# Minibinder variants against a DUF6957 domain-containing protein

The binder covered a largely hydrophobic surface on a DUF6957 domain-containing protein from an unclassified Alcanivorax. This surface comprised the target's extended N-terminal segment and a neighboring patch of strands and loops, with charged residues around the edge. All structures here were modeled, and each effect on binding is a prediction drawn from them, not a measurement.

Target sequence: MLPFIPIFDLQHFRSQFDLNGSAEEILFSNYEGKDVETVIAEAQSVSSKPPCIVGAWVIIDLDLDERQAAQLEANGINPTLLYSQFLIDDFRERWPLGSHVFSTPVTKDLGNGLIETGNTLYVLWGKGYRMRMTLDHAARIQDSV

Starting binder, 75 residues: MVRLEARLEDDGTVAVRVYDENGNYQEHRYDPDDGDDVAEFYRKLEELGVDEEYMSQLESLVNALRRYLRRRRRR

Structure prediction before any mutation:
């Protein structure tokens, strides 16, 4: 039996983490509506990393000072993280359906709803968002996970 | 300012809990394969102040759950 899973509410999320002044971009992944096997095949065709399908996701762009931003750029790391309230399917079976996700820094954005981190290929499902926020805001979100 | 939780039941219906600010809830059920049932339930959510954005997240989660369970049943 599946658990009851909270439905992501953008306005509540913004209020909970004091993000009411932050701009967001509403995004749609091209995987919503697709057959699961097709999604898996596409993910595996472009990355050797194990897929993790997530919904209710937020791409987080970090507001870093110039020194911190330059340090990440010098190491080839984007100041970008992924949050999801709803893990759908982790091919490594590390976490169950409905888990929250807070990723390590994004290493590669492959386009078409595919985002790599150090160990994982995230497959973005459905509607999600992209938001810019401070390190302190992101840390509060991470601590809620 | 209601909060929603959803569960896909073993019989294929969707259970949705609608929480008020105090944590009390009412549970609703609908058949996602019955277009009239879906439309009536979404009208009820709209009456409760659930906006289009929040309803779209519910729809997306339900679609994900149905596909996840379909995949498991094929085994």
């Amino acid at each position: 039996m599946l658990p009851f899973i909270p439905i992501f509410d953008l306005q509540h999320f913004r209020s909970q983490f004091d993000l009411n002044g932050s701009a967001e971009e509403i995004l749609f992944s091209n995987y919503e509506g697709k057959d699961v096997e097709t999604v898996i095949a596409e993910a595996q065709s472009v990355s050797s990393k194990p897929p993790c399908i997530v919904g209710a996701w937020v791409i987080i762009d970090l507001d870093l000072d110039e020194r911190q931003a330059a340090q990440l750029e010098a190491n080839g790391i984007n100041p970008t993280l992924l949050y999801s309230q709803f893990l759908i399917d982790d091919f490594r079976e590390r976490w169950p359906l409905g888990s929250h996700v807070f990723s390590t820094p994004v290493t590669k954005d492959l386009g078409n709803g595919l985002i790599e981190t150090g160990n994982t290929l995230y497959v973005l499902w459905g509607k999600g968002y992209r938001m810019r926020m401070t390190l302190d805001h992101a840390a509060r979100i991470q601590d809620s996970v | 300012m209601v909060r929603l939780e959803a569960r896909l039941e073993d019989d294929g219906t969707v259970a949705v809990r609608v929480y008020d600010e105090n944590g009390n809830y009412q549970e609703h059920r609908y058949d996602p394969d019955d277009g009239d049932d879906v439309a009536e339930f979404y009208r009820k959510l709209e009456e409760l102040g659930v906006d289009e954005e929040y309803m779209s997240q519910l729809e997306s989660l339900v679609n994900a759950l149905r596909r996840y369970l379909r995949r498991r049943r094929r085994r």

In the starting model, the binder's first strand ran alongside the target's N-terminal segment, with backbone hydrogen bonds to I5 and I7. The binder's second helix stretched from the target's K127 and Y129, across F86 and W125, to D89. A script chose the mutations, and each variant was built on the running best and compared with it.

Variant 1. S60→D and A64→G both lay in the second helix. S60 had only grazed the target's W125, G126 and K127, while A64 had rested against its F86, I88 and W125. Computed binding went up, and this became the running best, carrying both mutations forward. D60 sat against the target's G126, made a backbone hydrogen bond to W125 and hydrogen-bonded to the main chain of K127, whereas G64 kept only faint contact with I88 and W125. A carboxylate suits an exposed backbone amide, and glycine may have let the helix settle closer, but the two effects were not separated.

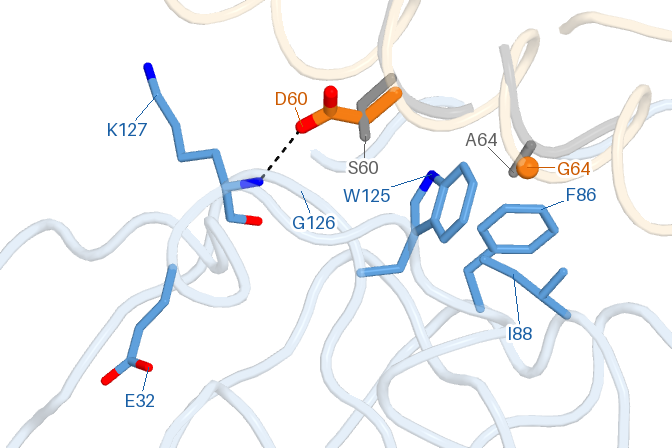
S60→D and A64→G beside the target's F86, I88, W125, G126 and K127, with old side chains gray, new ones orange and target residues blue. Here and below, any dashes link polar atoms that lie close in one sampled model; only those that persist from model to model count as bonds in the text.

Variant 2. R17→F changed a second-strand residue that lay on the target's F4. R67→E reversed the charge of a helix residue that, in the running best, touched the target's V36, I53 and W125 and formed salt bridges with E37 and D89. Computed binding went down sharply. F17 still met the target's F4, but E67 kept only V36, and the binder's L4 lost its backbone hydrogen bond to the target's I7. Placing a negative charge near two acidic side chains was the likelier cause.

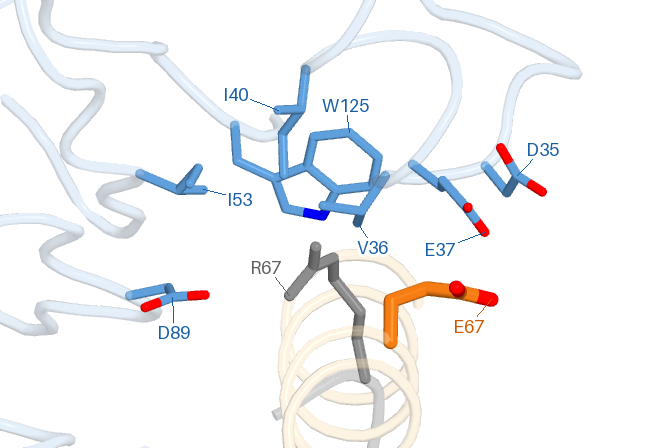
R67→E among the target's V36, E37, I53, D89 and W125.

Variant 3. L58→Q replaced a helix leucine that leaned on the target's I7, and G64→A restored the methyl group at a position in light contact with the target's I88 and W125. The result was a large drop in computed binding. The model could not place the binder with confidence, so no new contacts could be read. Since alanine at 64 had been accommodated in the starting design, suspicion fell mainly on putting a polar amide against the target's I7.

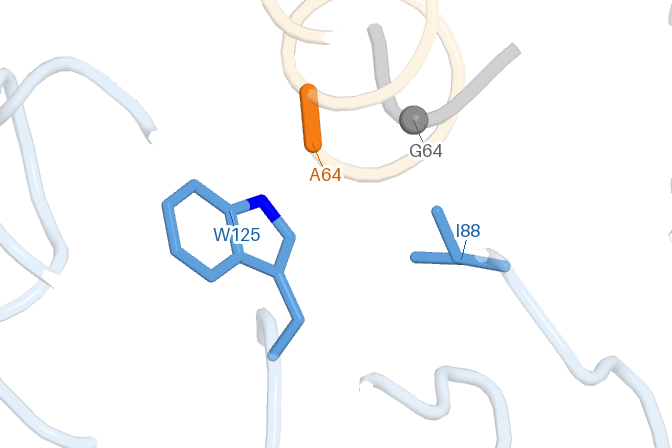
G64→A near the target's I88 and W125.

Variant 4. L58→Y put an aromatic ring where leucine had met the target's I7, and R67→H shortened the side chain that bridged to the target's E37 and D89. Computed binding fell a long way. Y58 still touched I7, and H67 hydrogen-bonded to both acids, but the salt bridges from that position were gone. The binder's L4 also lost its packing against the target's I7. A mostly neutral histidine was probably a poor substitute for arginine, and the larger ring may have crowded its neighbors.

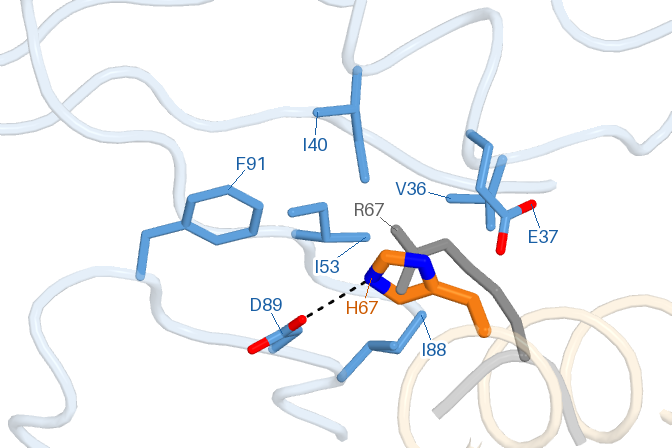
R67→H with the target's V36, E37, I40 and D89.

Variant 5. Y68→L and R71→N fell near the end of the second helix. Y68 had covered the target's I88, D89 and L97, and R71 had touched its F91 and formed a salt bridge with D89. Here computed binding went down steeply. L68 lay against the target's D35, V36, I88 and W125, while N71 only brushed D35 and E37. At the helix's other end, the binder's E53 and Y54 lost contacts too. The binder appeared to have shifted, perhaps because neither new residue held it near the target's D89.

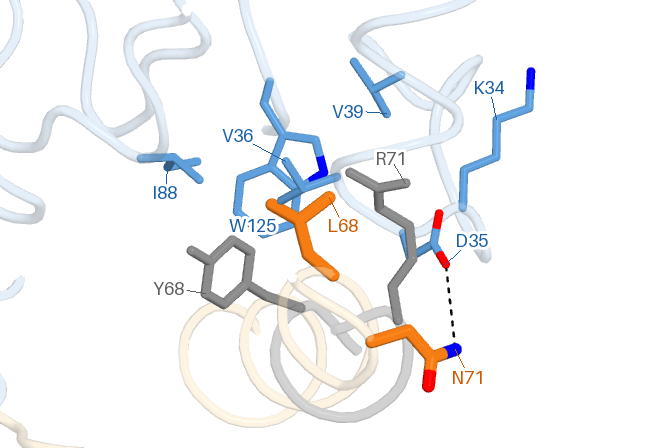
Y68→L and R71→N, with the old binder laid onto the new pose, near the target's D35, V36, I88 and W125.

Variant 6. E53→Y and Q57→L altered the start of the second helix. The binder's E53 had formed a salt bridge with the target's K127 and a hydrogen bond with Y129. Q57 had touched the target's F8 and hydrogen-bonded to Y129 and the backbone of K127. Computed binding was much lower. Y53 lay against the target's E25, K127 and Y129, and L57 against I7 and K127, but neither kept the polar bonds. Added hydrophobic contact apparently did not make up for them.

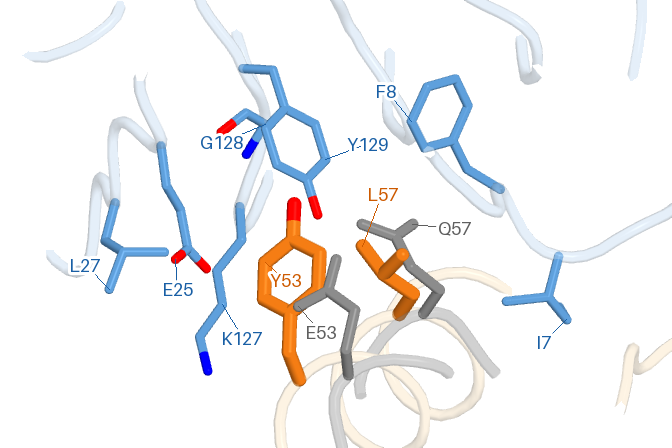
E53→Y and Q57→L beside the target's I7, F8, E25, K127 and Y129.

Variant 7. E53→S shortened the binder's link to the target's K127 and Y129, and D60→L replaced the aspartate bonded to the target's W125 and K127. Together they sent computed binding far down. S53 made no lasting contact, and L60 merely rested on W125. The binder's S56 and Q57 also lost hydrogen bonds to the target's K127 and Y129, respectively. Serine was probably too short to stand in for glutamate, and a leucine side chain cannot accept a hydrogen bond.

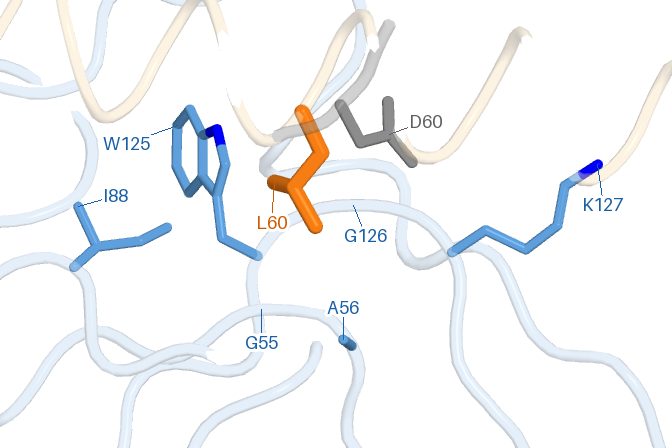
D60→L next to the target's W125, G126 and K127.

Variant 8. R7→L changed a first-strand arginine that lay along the target's M1, L2, P3 and F4. R67→H again replaced the partner of the target's E37 and D89. Computed binding dropped substantially. L7 kept the target's L2, P3 and F4 but no longer reached M1, and H67 touched V36 and hydrogen-bonded to D89 without engaging E37. As in variant 4, losing the salt bridges was a plausible cause, although the shorter side chain at 7 may have contributed.

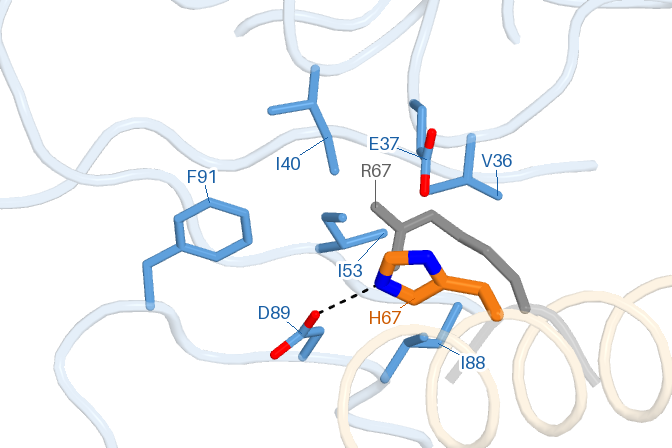
R67→H in the vicinity of the target's V36, E37 and D89.

Variant 9. A6→M enlarged a first-strand residue whose backbone paired with the target's I5, and D60→M replaced the aspartate at the target's W125, G126 and K127. A large fall in computed binding followed. M6 kept the backbone bond and added side-chain contact with I5, but M60 found no stable partner. The binder's E53 lost its packing on the target's K127 and Y129 and came near the like-charged E25. Taken with variant 7, this suggested that D60 helped hold this part of the helix in position.

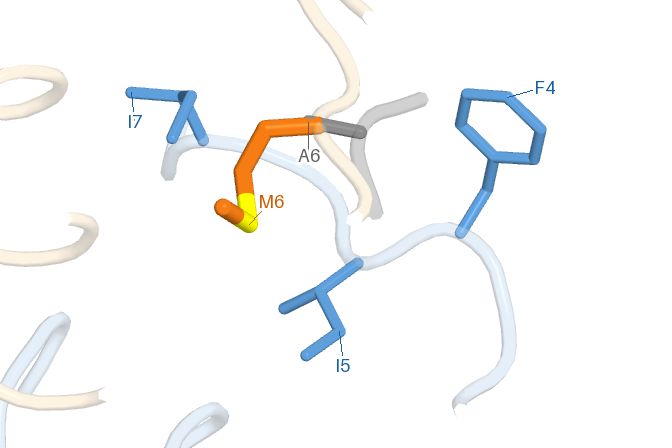
A6→M alongside the target's F4, I5 and I7.

Variant 10. R17→D put an acid where arginine had lain on the target's F4. Y54→F removed the hydroxyl from a helix tyrosine touching the target's I7, F8 and D9. Computed binding went down heavily, and no reliable binding arrangement emerged. Aspartate is short and disfavored in strands, and the hydroxyl may have been useful near the target's D9, but there were no contacts with which to test either idea.

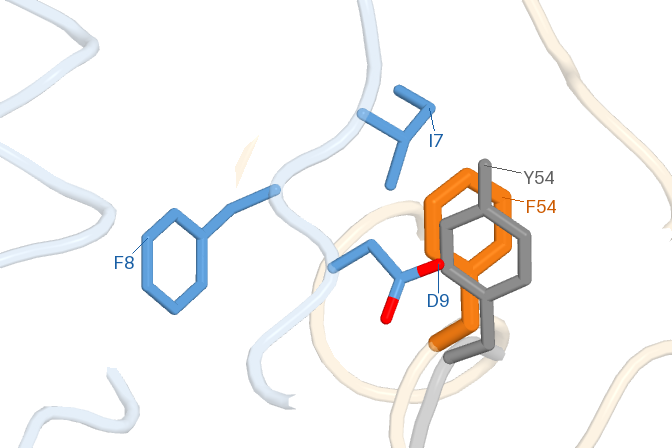
Y54→F, with the variant laid onto the earlier design's pose, near the target's I7, F8 and D9.

Variant 11. A6→W introduced a bulky ring at the residue paired with the target's I5, while Y54→V removed the ring that covered the target's I7, F8 and D9. The pair lowered computed binding greatly, leaving the binder's position uncertain. Tryptophan may have been too large for the seam between the paired chains, and valine, which fits helices poorly, would have covered less of the target. Either could account for the result.

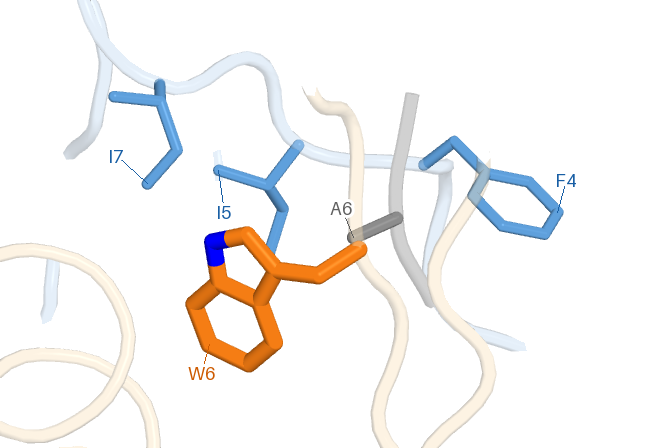
A6→W with the target's F4, I5 and I7.

Variant 12. E53→S and Q57→I revisited the binder residues that hydrogen-bonded to the target's Y129 and engaged K127. Computed binding ended far below that of the running best. S53 hydrogen-bonded to the target's E25 instead, I57 made nonpolar contact with I7, F8 and K127, and the binder's S56 lost its bond to K127. As in variant 6, this corner of the target seemed to need polar side chains long enough to reach Y129.

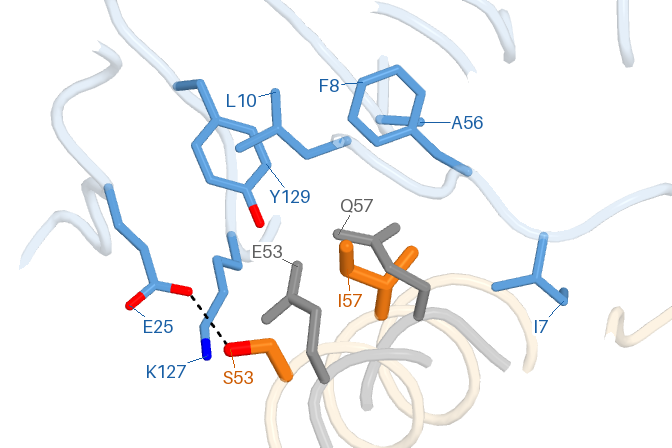
Q57→I and E53→S among the target's I7, F8, E25, K127 and Y129.

Variant 13. L4→V shortened a first-strand residue that both touched the target's I7 and paired with its backbone. E27→D shortened a third-strand residue that only skimmed the target's F4. Despite these modest chemical changes, computed binding went down by a wide margin. V4 still touched I7 but lost the backbone hydrogen bond, and D27 had no consistent contact. The binder's Q57 also lost its bond to the backbone of the target's K127. Since E27 had contributed little contact, loosened strand pairing was the likelier explanation.

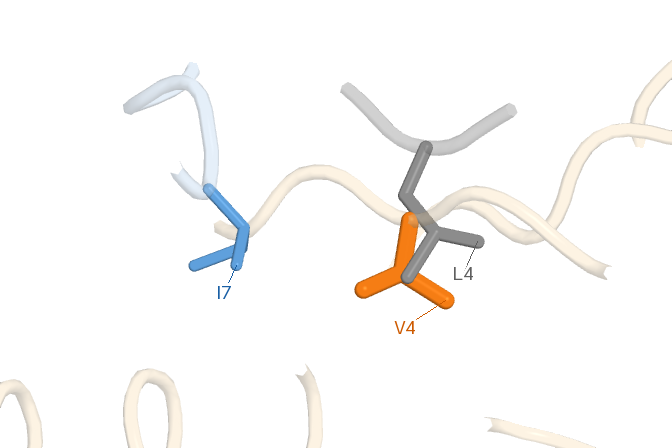
L4→V beside the target's I7.

Variant 14. L4→Y and R17→F placed aromatic rings on the binder's sheet, where leucine had met the target's I7 and arginine its F4. Computed binding declined severely, and the model settled on no trustworthy placement. Alongside variant 13, this hinted that position 4 needed something close to leucine's size and shape. However, R17→F had also been part of variant 2 and could not be cleared.

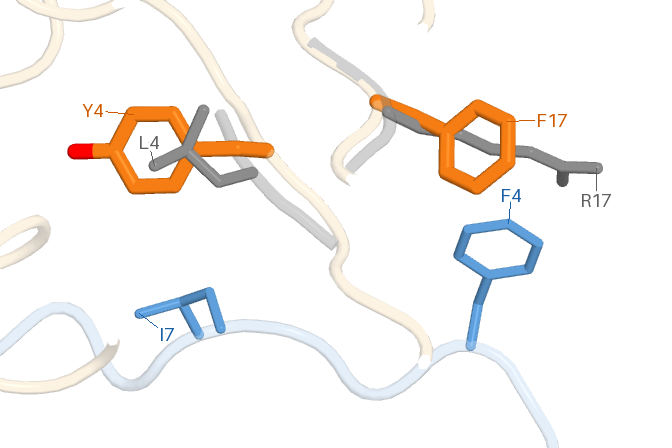
L4→Y and R17→F, with the variant laid onto the earlier design's pose, near the target's F4 and I7.

Variant 15. R7→L replaced the arginine lying along the target's M1 to F4, and Y68→E replaced the tyrosine on the target's I88, D89 and L97. This combination brought computed binding down sharply, with no dependable model of the complex. Glutamate would have removed a ring from a hydrophobic patch and set a negative charge beside the target's D89. That was a plausible cause, though R7→L may have shared in the loss.

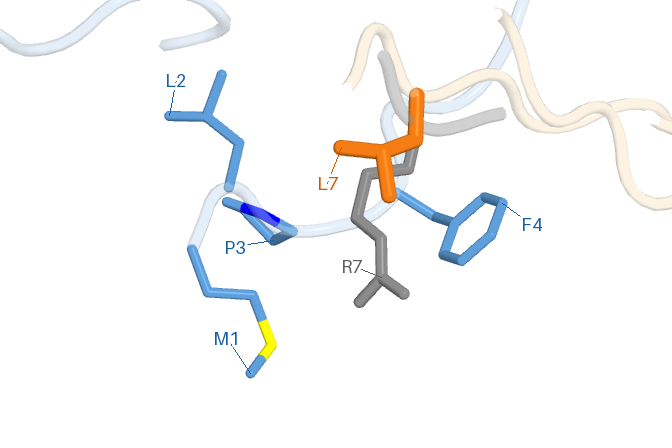
R7→L along the target's M1, L2, P3 and F4.

Variant 16. L61→T put a smaller, partly polar residue where the helix met the target's I5, I7 and F86. N63→D added a charge at a position in slight contact with the target's W125. Computed binding went up, and both mutations passed into the new running best. T61 and D63 kept the same partners as their predecessors, and the binder's Y68 gained contact with the target's L2. Threonine may have allowed a closer fit, but the contacts did not clearly explain the gain or assign it to either mutation.

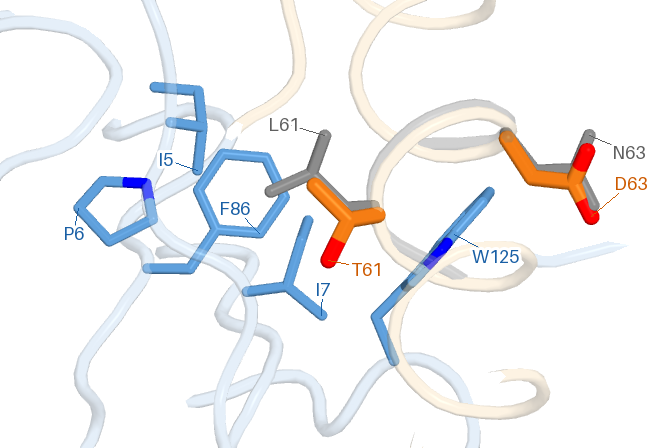
L61→T and N63→D with the target's I5, I7, F86 and W125.

Variant 17. A15→N changed a second-strand residue touching the target's F4, and R71→N removed an arginine that formed a salt bridge with the target's D89. Computed binding stayed about level, so the running best was retained. N15 still touched F4, N71 only grazed the target's E37, and the binder's R75 took up a salt bridge with D89. That substitution of one arginine for another may have cushioned the change. It also pointed toward Y68→L as the more damaging mutation in variant 5, although the background differed.

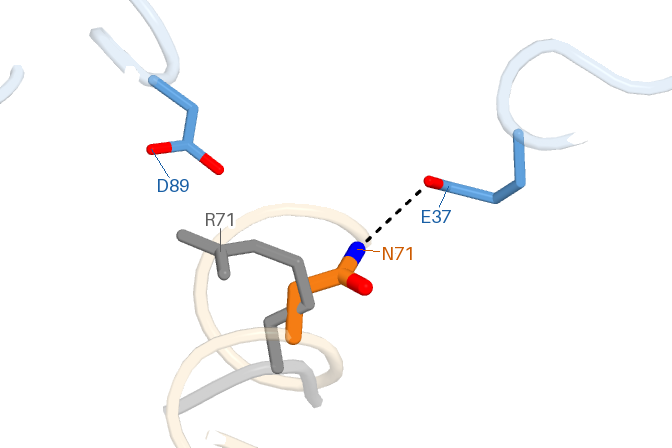
R71→N near the target's E37 and D89.

Variant 18. V14→A in the second strand and E40→R in the first helix changed residues with no persistent target contact. Computed binding was essentially unchanged, and neither mutation was kept. A14 and R40 likewise stayed clear of the target, which probably explained why even a charge reversal mattered so little.

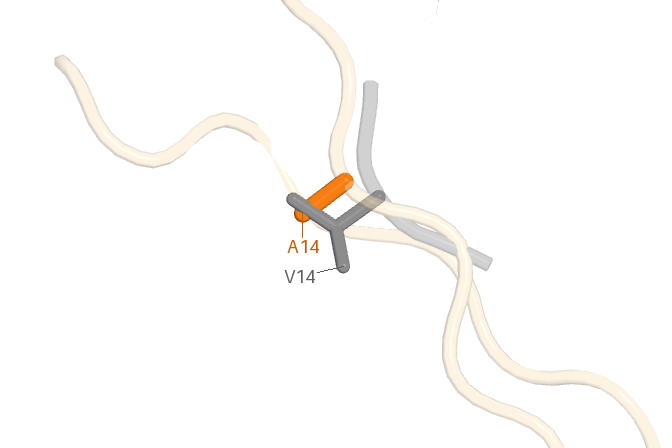
V14→A, with no target residue close enough to be drawn.

The best design overall was variant 16, which carried S60→D, L61→T, N63→D and A64→G. Its interface was modeled with confidence, and its computed binding was far above that of the start.

Final binder: MVRLEARLEDDGTVAVRVYDENGNYQEHRYDPDDGDDVAEFYRKLEELGVDEEYMSQLEDTVDGLRRYLRRRRRR

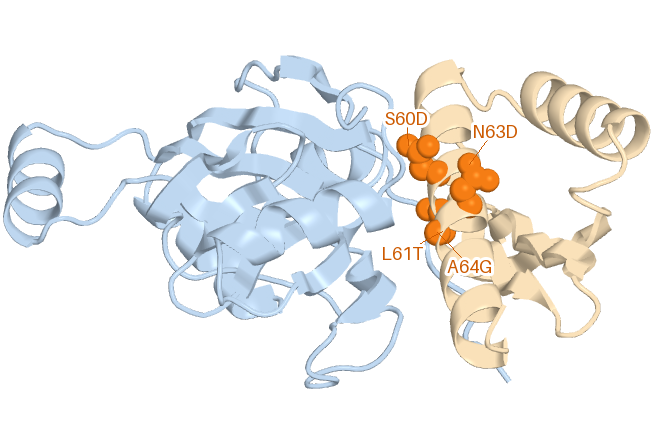
The whole final complex, with the target pale blue, the binder pale orange and the side chains that differ from the start as orange spheres.

Because mutations came in pairs, the preferences at individual positions remained inferences. Along the target's N-terminal segment, the predictions favored a strand paired through the binder's L4 and A6 with the target's I7 and I5, with the long side chains of the binder's R7 and R17 lying on the target's F4. On the helix, they favored Y54, L58, T61 and L65 over the target's hydrophobic I5, I7, F8 and F86, a glycine at 64, and Y68 on the target's L2, I88 and L97.

At the edges, the predictions favored matched polar groups: the binder's E53 and Q57 for the target's Y129, Q57 and D60 for the backbone of the target's K127, and R67 for the target's E37 and D89. A further arginine near D89 could apparently come from binder position 71 or 75. The changes to avoid, by these predictions, were hydrophobic replacements at binder positions 53, 57 and 60, loss of the positive charge at 67, loss of the tyrosines at 54 and 68, and replacement of the leucines at 4 and 58 that met the target's I7.